# Side-chain changes in a nanobody against an Enterococcus HTH domain-containing protein

The target is an HTH domain-containing protein from Enterococcus.

Target sequence: MGIEFSERQMKILYFLIENEHTTYKELSEQLYVSTKTISKDILILKEIIQKMPGVQMLVQPKKGVSLIGKKETLRNLLSSHKINIADSPEDRLTYV

Starting nanobody, numbered sequentially along the chain: QVQLQESGGGLVQAGGSLRLSCAASGRIDDIIRVGWYRQAPGKERELVATIAISGPKIYADSVRGRFTIARDNAKNTVYLQMNSLNPEDTAVYYCNAKVLDDDGYGGPDYWGQGTQVTVSS

A model of the two together, with the target as the first chain:
């Protein structure tokens, strides 16, 4: 699978690797985005992480999100990825 | 609730190109990501490509380098550009969207009706 992470998604993953648990409110404050934006990021990350052996992202209503298992695998993945950063709001429009 | 309307399928010769479109309507602000799946006769439905609202993309290895997924925010439409098509790409292609629940901790998938792509030699 070819997988991309946004810069914000990488920040969320590093935060969870370091802290193991956080809340949507805490991430919202740290990253300067709405809790709705955090929710969308977390659910995308959960889809990606559930395909990885030995690590799990647990999302619990009103308790937040946790990263459980062998975090070294995730650290290695993140250190090997290039950040795909948009230069404009509409940077992914493609017409044929 | 989100509705997905697919278009752009058809018959094309090997080596040719098609562009699929998936137009979303309804509670589109809650969409997390949109993607394309395909199912050939006698096979399981498989992922082709996804694009998150935040921008990141995922491609199946079998289509990487040949297919491109892109999003037009103004039209709430996701495109799948399919180049260098071969007969093994013949399938029904389904649009799929994951949509955030009201509580923000989960989200159901919504599916389009499917569009047939047939690649002849």
């Amino acid at each position: 699978m070819g997988i991309e992470f946004s810069e914000r998604q990488m920040k969320i993953l590093y935060f969870l690797i370091e802290n193991e648990h956080t809340t949507y409110k805490e991430l919202s404050e740290q990253l300067y985005v709405s809790t709705k934006t955090i929710s969308k990021d977390i659910l995308i990350l959960k889809e990606i992480i559930q395909k990885m052996p030995g690590v799990q992202m647990l999302v619990q209503p009103k308790k937040g999100v946790s990263l459980i298992g062998k975090k070294e695998t995730l650290r290695n993945l993140l250190s090997s990825h290039k950040i795909n950063i948009a230069d404009s709001p509409e940077d992914r429009l493609t017409y044929v | 609730q989100v509705q997905l309307q697919e278009s752009g399928g058809g018959l094309v010769q090997a080596g040719g190109s098609l562009r699929l479109s998936c137009a979303a309507s309804g509670r589109i602000d809650d969409i997390i990501r949109v993607g394309w799946y395909r199912q050939a006769p006698g096979k399981e439905r498989e992922l082709v490509a996804t694009i998150a609202i935040s921008g990141p993309k995922i491609y199946a290895d079998s289509v990487r380098g040949r297919f491109t997924i892109a999003r037009d925010n103004a039209k709430n439409t996701v495109y799948l550009q399919m180049n260098s098509l071969n007969p093994e790409d013949t399938a029904v292609y389904y649009c799929n969207a994951k949509v955030l629940d009201d509580d923000g901790y989960g989200g159901p998938d919504y599916w389009g009706q499917g569009t047939q792509v047939t690649v002849s030699s």

All structures and binding outcomes here are computed predictions, not measurements.

## Variant 1: D30→Y and L100→Q

Q: What happens when the binder takes D30→Y in CDR1 and L100→Q in CDR3?

A: Binding is predicted to weaken greatly, so the starting design remains the incumbent, the best so far. There, D30 forms a salt bridge with target K36, and L100 rests against target K36, S39 and K40. The variant cannot be placed reliably. Losing the charge, the hydrophobic packing or both could be responsible.

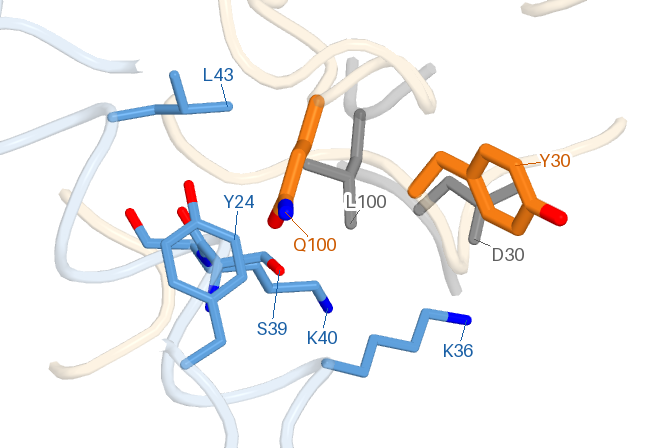
D30→Y and L100→Q overlaid on the starting pose near target K36, S39 and K40, with old side chains gray, new ones orange and target residues blue. Only one of the repeated predictions is pictured each time, with dashes for its possible hydrogen bonds; a bond that most other predictions lack is treated as absent in the text.

## Variant 2: K98→Q and G104→S

Q: How do K98→Q and G104→S, both in CDR3, fare?

A: The predicted effect is strongly negative. In the incumbent, K98 only grazes target E47, while the backbone of G104 hydrogen-bonds to target S39. No dependable pose emerges for the variant. Glycine may permit a loop shape that serine disfavors, but the two changes are not separated.

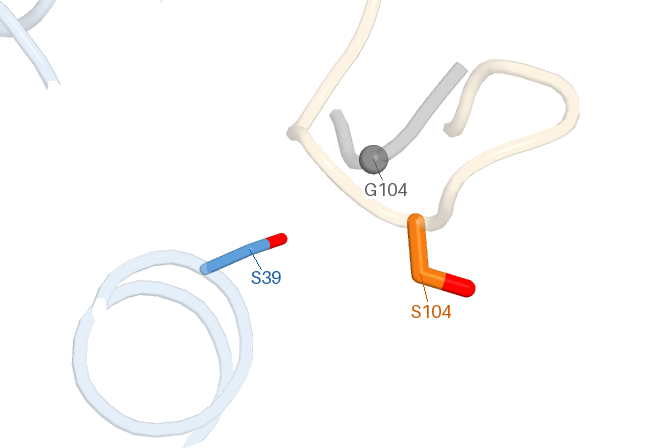
G104→S beside target S39.

## Variant 3: A52→Y and G107→A

Q: What about A52→Y in CDR2 with G107→A in CDR3?

A: This pair is predicted to strengthen binding greatly and becomes the incumbent. A52 lies against target I44; Y52 keeps that contact, packs against target E47 and hydrogen-bonds to it. A107 brushes target L43, where glycine has no stable contact.

The binder also shifts. Its P56 trades target E4 and F5 for I3, its G104 backbone gains a hydrogen bond to target Y24, and its R33 leaves target I44. Tyrosine plausibly suits this spot, offering a ring to isoleucine and a hydroxyl to glutamate, though the gain belongs to the pair.

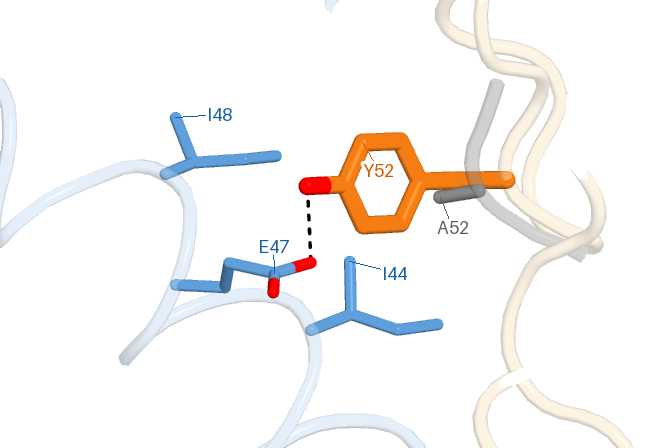
A52→Y among target I44, E47 and I48.

## Variant 4: D30→T and Y105→F

Q: Suppose the binder receives D30→T in CDR1 and Y105→F in CDR3. What follows?

A: Predicted binding falls sharply, and the incumbent stays. Its Y105 lies against target Y24, V59, P61 and K62 and hydrogen-bonds to the K62 backbone. Phenylalanine lacks the hydroxyl, and threonine cannot replace the salt bridge from D30 to target K36. Either loss might matter, but there is no reliable pose to inspect.

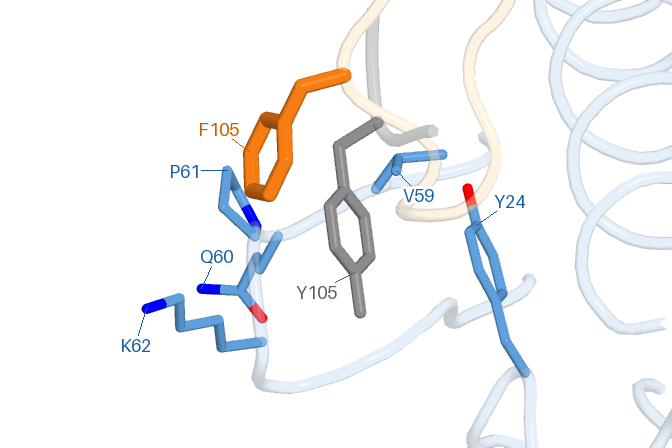
Y105→F overlaid on the earlier pose, with target Y24, V59, P61 and K62.

## Variant 5: D29→T and Y105→W

Q: How does the binder respond to D29→T in CDR1 together with Y105→W?

A: Binding is predicted to be far weaker, and neither change is kept. The incumbent's D29 hydrogen-bonds through its backbone to target K40, which threonine could in principle also do. Tryptophan is bulkier than tyrosine and may fit poorly by target Y24 and K62. This is conjecture, since the variant's placement is uncertain and the changes come together.

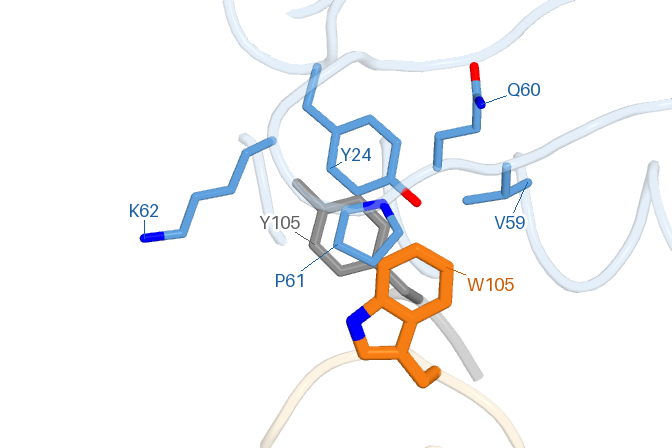
Y105→W near target Y24, V59, P61 and K62.

## Variant 6: D30→Y

Q: What does the binder's D30→Y do alone?

A: Its predicted effect is negative, so D30 stays. Tyrosine packs against target K36, but the salt bridge is gone, suggesting that this lysine favors an opposite charge. The setback is smaller than in variant 1, although that variant has a different parent as well as L100→Q.

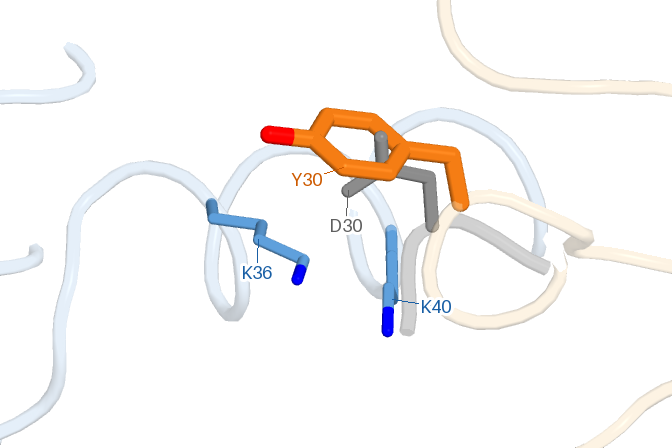
D30→Y beside target K36 and K40.

## Variant 7: P56→L

Q: What comes of P56→L in CDR2?

A: It is predicted to strengthen binding, giving a new incumbent. Proline touches target I3, whereas leucine settles against I48 on a target helix. Binder L100 also gains packing with target K40. Leucine's longer hydrophobic side chain probably reaches the nonpolar helix surface more easily.

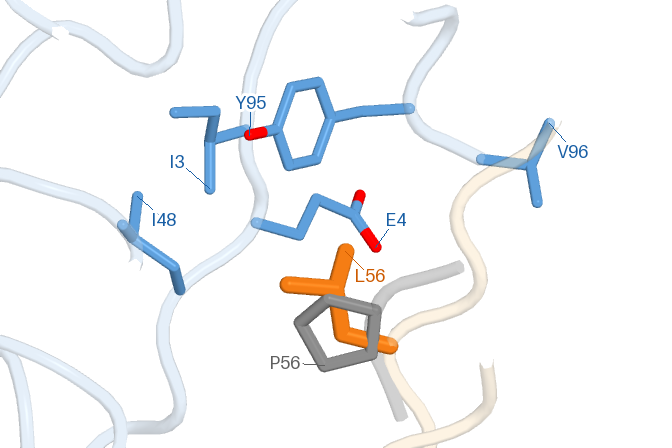
P56→L with target I3, E4 and I48.

## Variant 8: S54→T and P108→E

Q: Where do S54→T in CDR2 and P108→E in CDR3 lead?

A: The predicted effect is positive, and both changes join the incumbent. S54 skims target Q9, and T54 skims both Q9 and I44. Binder position 108 has no lasting contact before or after. Elsewhere, binder K98 and L100 lose packing with target E47 and K36, respectively, and binder G104 loses its hydrogen bond to target Y24. These contacts do not explain the gain.

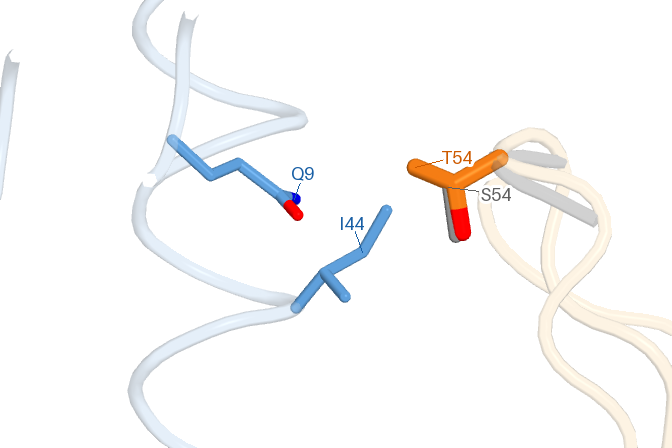
S54→T near target Q9 and I44.

## Variant 9: K57→E and D101→N

Q: What if two charges change, through K57→E in CDR2 and D101→N in CDR3?

A: The pair is predicted to weaken binding severely and is dropped. Neither position holds a stable target contact in either design, yet the binder moves on the target. An indirect effect on loop shape or electrostatics is possible, but the contacts give no explanation.

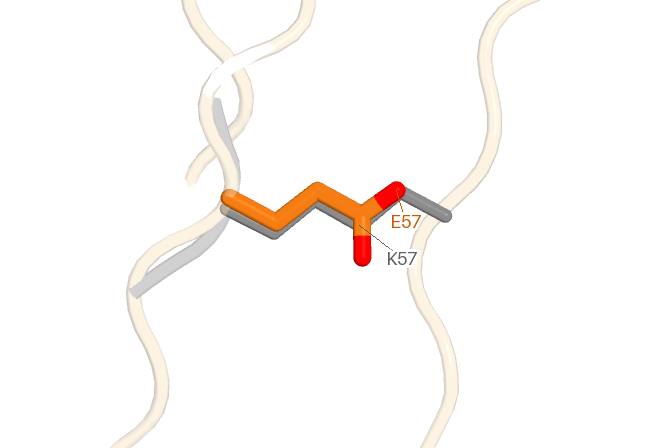
K57→E, with no target residue near enough to draw.

## Variant 10: K57→E

Q: And the binder's K57→E by itself?

A: Predicted binding is essentially unchanged, so the incumbent keeps K57. Neither residue engages the target, though binder G104 regains its backbone hydrogen bond to target Y24. By inference, the loss in variant 9 comes from D101→N, alone or in combination with K57→E.

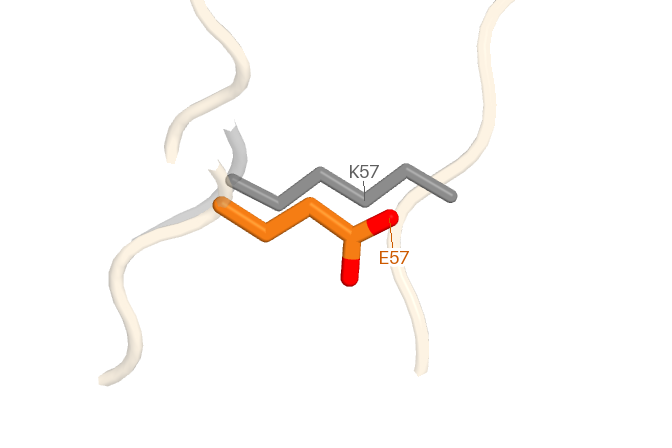
K57→E, with no target residue within drawing range.

## Variant 11: I32→F and K98→H

Q: What do I32→F in CDR1 and K98→H in CDR3 bring?

A: They bring a large predicted loss, and the incumbent stands. Its I32 nestles against target K40, L43 and I44, while its K98 makes only glancing contact with target E47. The variant has no trustworthy pose. Phenylalanine may crowd the helix, but histidine could contribute too.

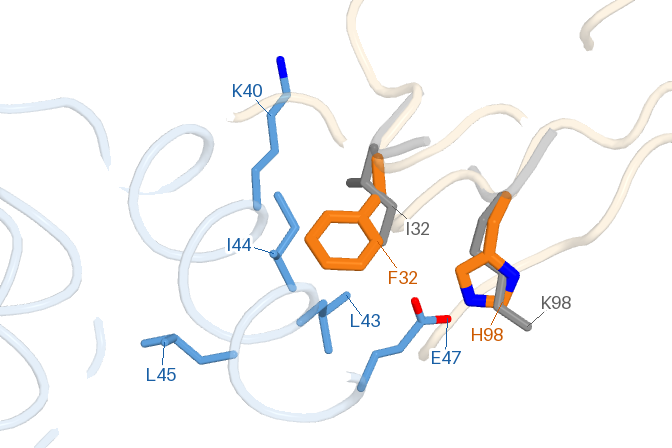
I32→F and K98→H overlaid on the earlier pose, with target K40, L43, I44 and E47.

## Variant 12: I32→L

Q: How does I32→L, at the same binder position, compare with the incumbent?

A: The predicted effect is about neutral, and I32 stays. Leucine covers the same target residues, K40, L43 and I44, while the pose shifts and binder G104 hydrogen-bonds to target Y24. This patch appears to accept either aliphatic shape.

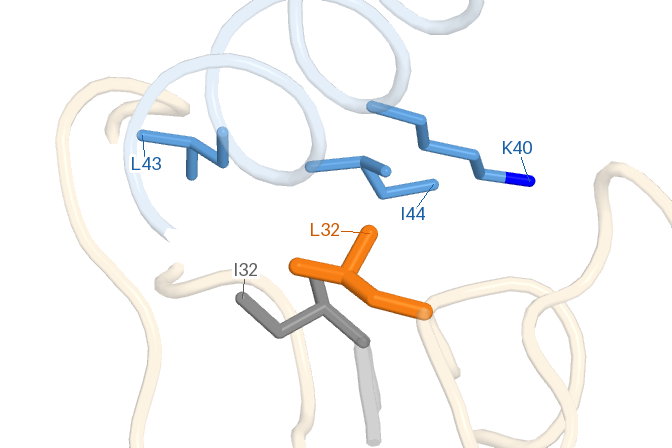
I32→L against target K40, L43 and I44.

## Variant 13: Y52→L

Q: What is the effect of Y52→L in CDR2?

A: Binding is predicted to weaken greatly, so Y52 is retained. Tyrosine packs against target I44 and hydrogen-bonds to target E47; with leucine, the binder finds no convincing placement. Hydrophobicity alone seems insufficient here, though this change cannot distinguish the value of the ring from that of its hydroxyl.

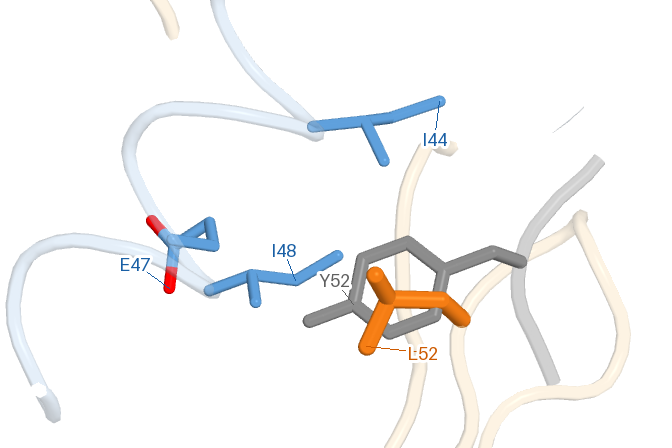
Y52→L near target I44, E47 and I48.

## Variant 14: I32→L and K57→E

Q: What happens when the binder combines I32→L and K57→E?

A: Predicted binding stays about level, and the incumbent remains. L32 meets target K40, L43 and I44 as isoleucine does, and position 57 still has no steady partner. The hydrogen bond from binder G104 to target Y24 returns, again without evident benefit.

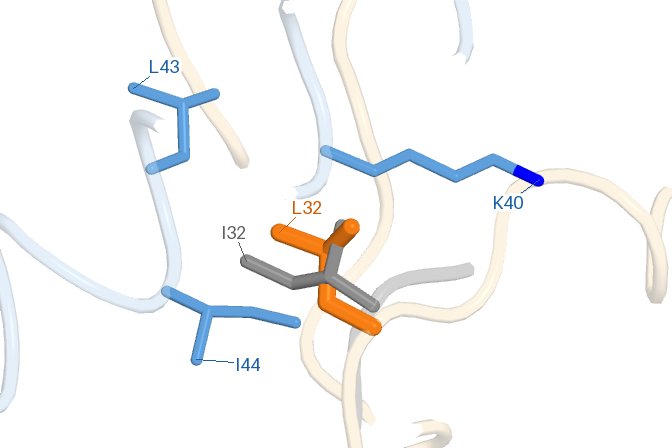
I32→L beside target K40, L43 and I44.

## Variant 15: I32→L and G106→S

Q: How about I32→L with G106→S in CDR3?

A: There is little predicted difference, so neither is adopted. L32 keeps target K40 and L43 but loses I44, and S106 grazes target L43 as glycine does. Binder L47 and I58 gain packing with target L93, and binder K57 forms a backbone-to-backbone hydrogen bond with target V96. These additions at the end of the target sequence bring no net predicted gain.

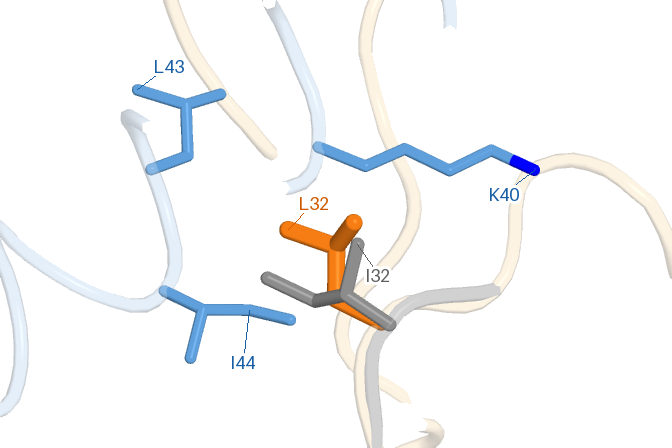
I32→L with target K40, L43 and I44, the earlier binder overlaid on the new pose.

## Variant 16: T54→R and Y105→Q

Q: What results from T54→R in CDR2 and Y105→Q in CDR3?

A: The predicted effect is heavily negative, leaving the incumbent in place. Its T54 lightly touches target Q9 and I44, and its Y105 sits against target Y24, V59, P61 and K62. The variant cannot be positioned with confidence. Glutamine can hydrogen-bond but lacks the ring's packing surface, and arginine adds bulk and charge, so either may be at fault.

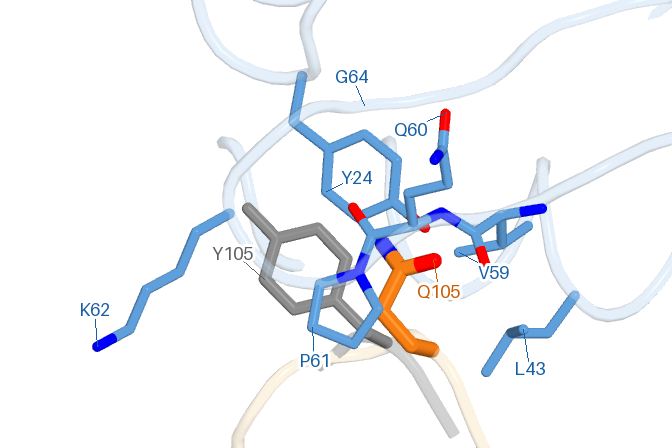
Y105→Q overlaid on the earlier pose, with target Y24, V59, P61 and K62.

## The resulting design and what the predictions favor

The best design is variant 8, which carries A52→Y, S54→T, P56→L, G107→A and P108→E. It is predicted to bind far more strongly than the start, with a confidently modelled interface.

Final sequence: QVQLQESGGGLVQAGGSLRLSCAASGRIDDIIRVGWYRQAPGKERELVATIYITGLKIYADSVRGRFTIARDNAKNTVYLQMNSLNPEDTAVYYCNAKVLDDDGYGAEDYWGQGTQVTVSS

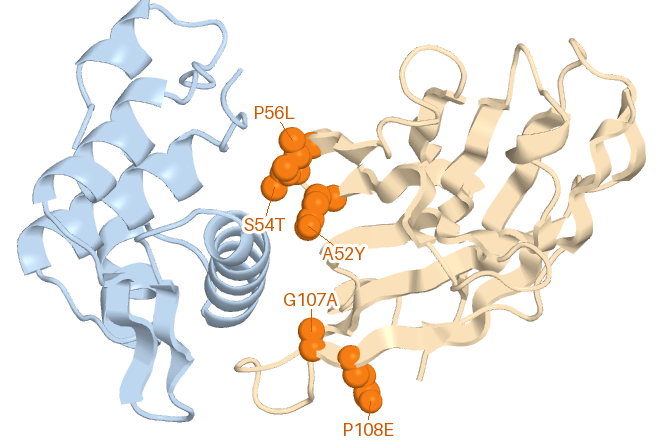
The final complex, with the target pale blue, the binder pale orange and side chains that differ from the start as orange spheres.

The predictions favor a binder that covers the nonpolar parts of the target surface from K36 to I48 and pairs with its charges. That means isoleucine or leucine at binder position 32, leucine at 56, and tyrosine at 52 to reach both target I44 and E47. Binder I53 and L100 add packing. An acidic binder D30 meets target K36, and a basic binder R33, never varied, meets target E47. The backbones of binder D29 and G104 hydrogen-bond to target K40 and S39, respectively, while binder Y105 sits by target Y24, V59, P61 and K62.

The clearest changes to avoid in the binder are Y52→L and D30→Y. The predictions also disfavor replacing Y105, G104, L100 or D101, or placing phenylalanine at 32, although that evidence comes only from paired changes.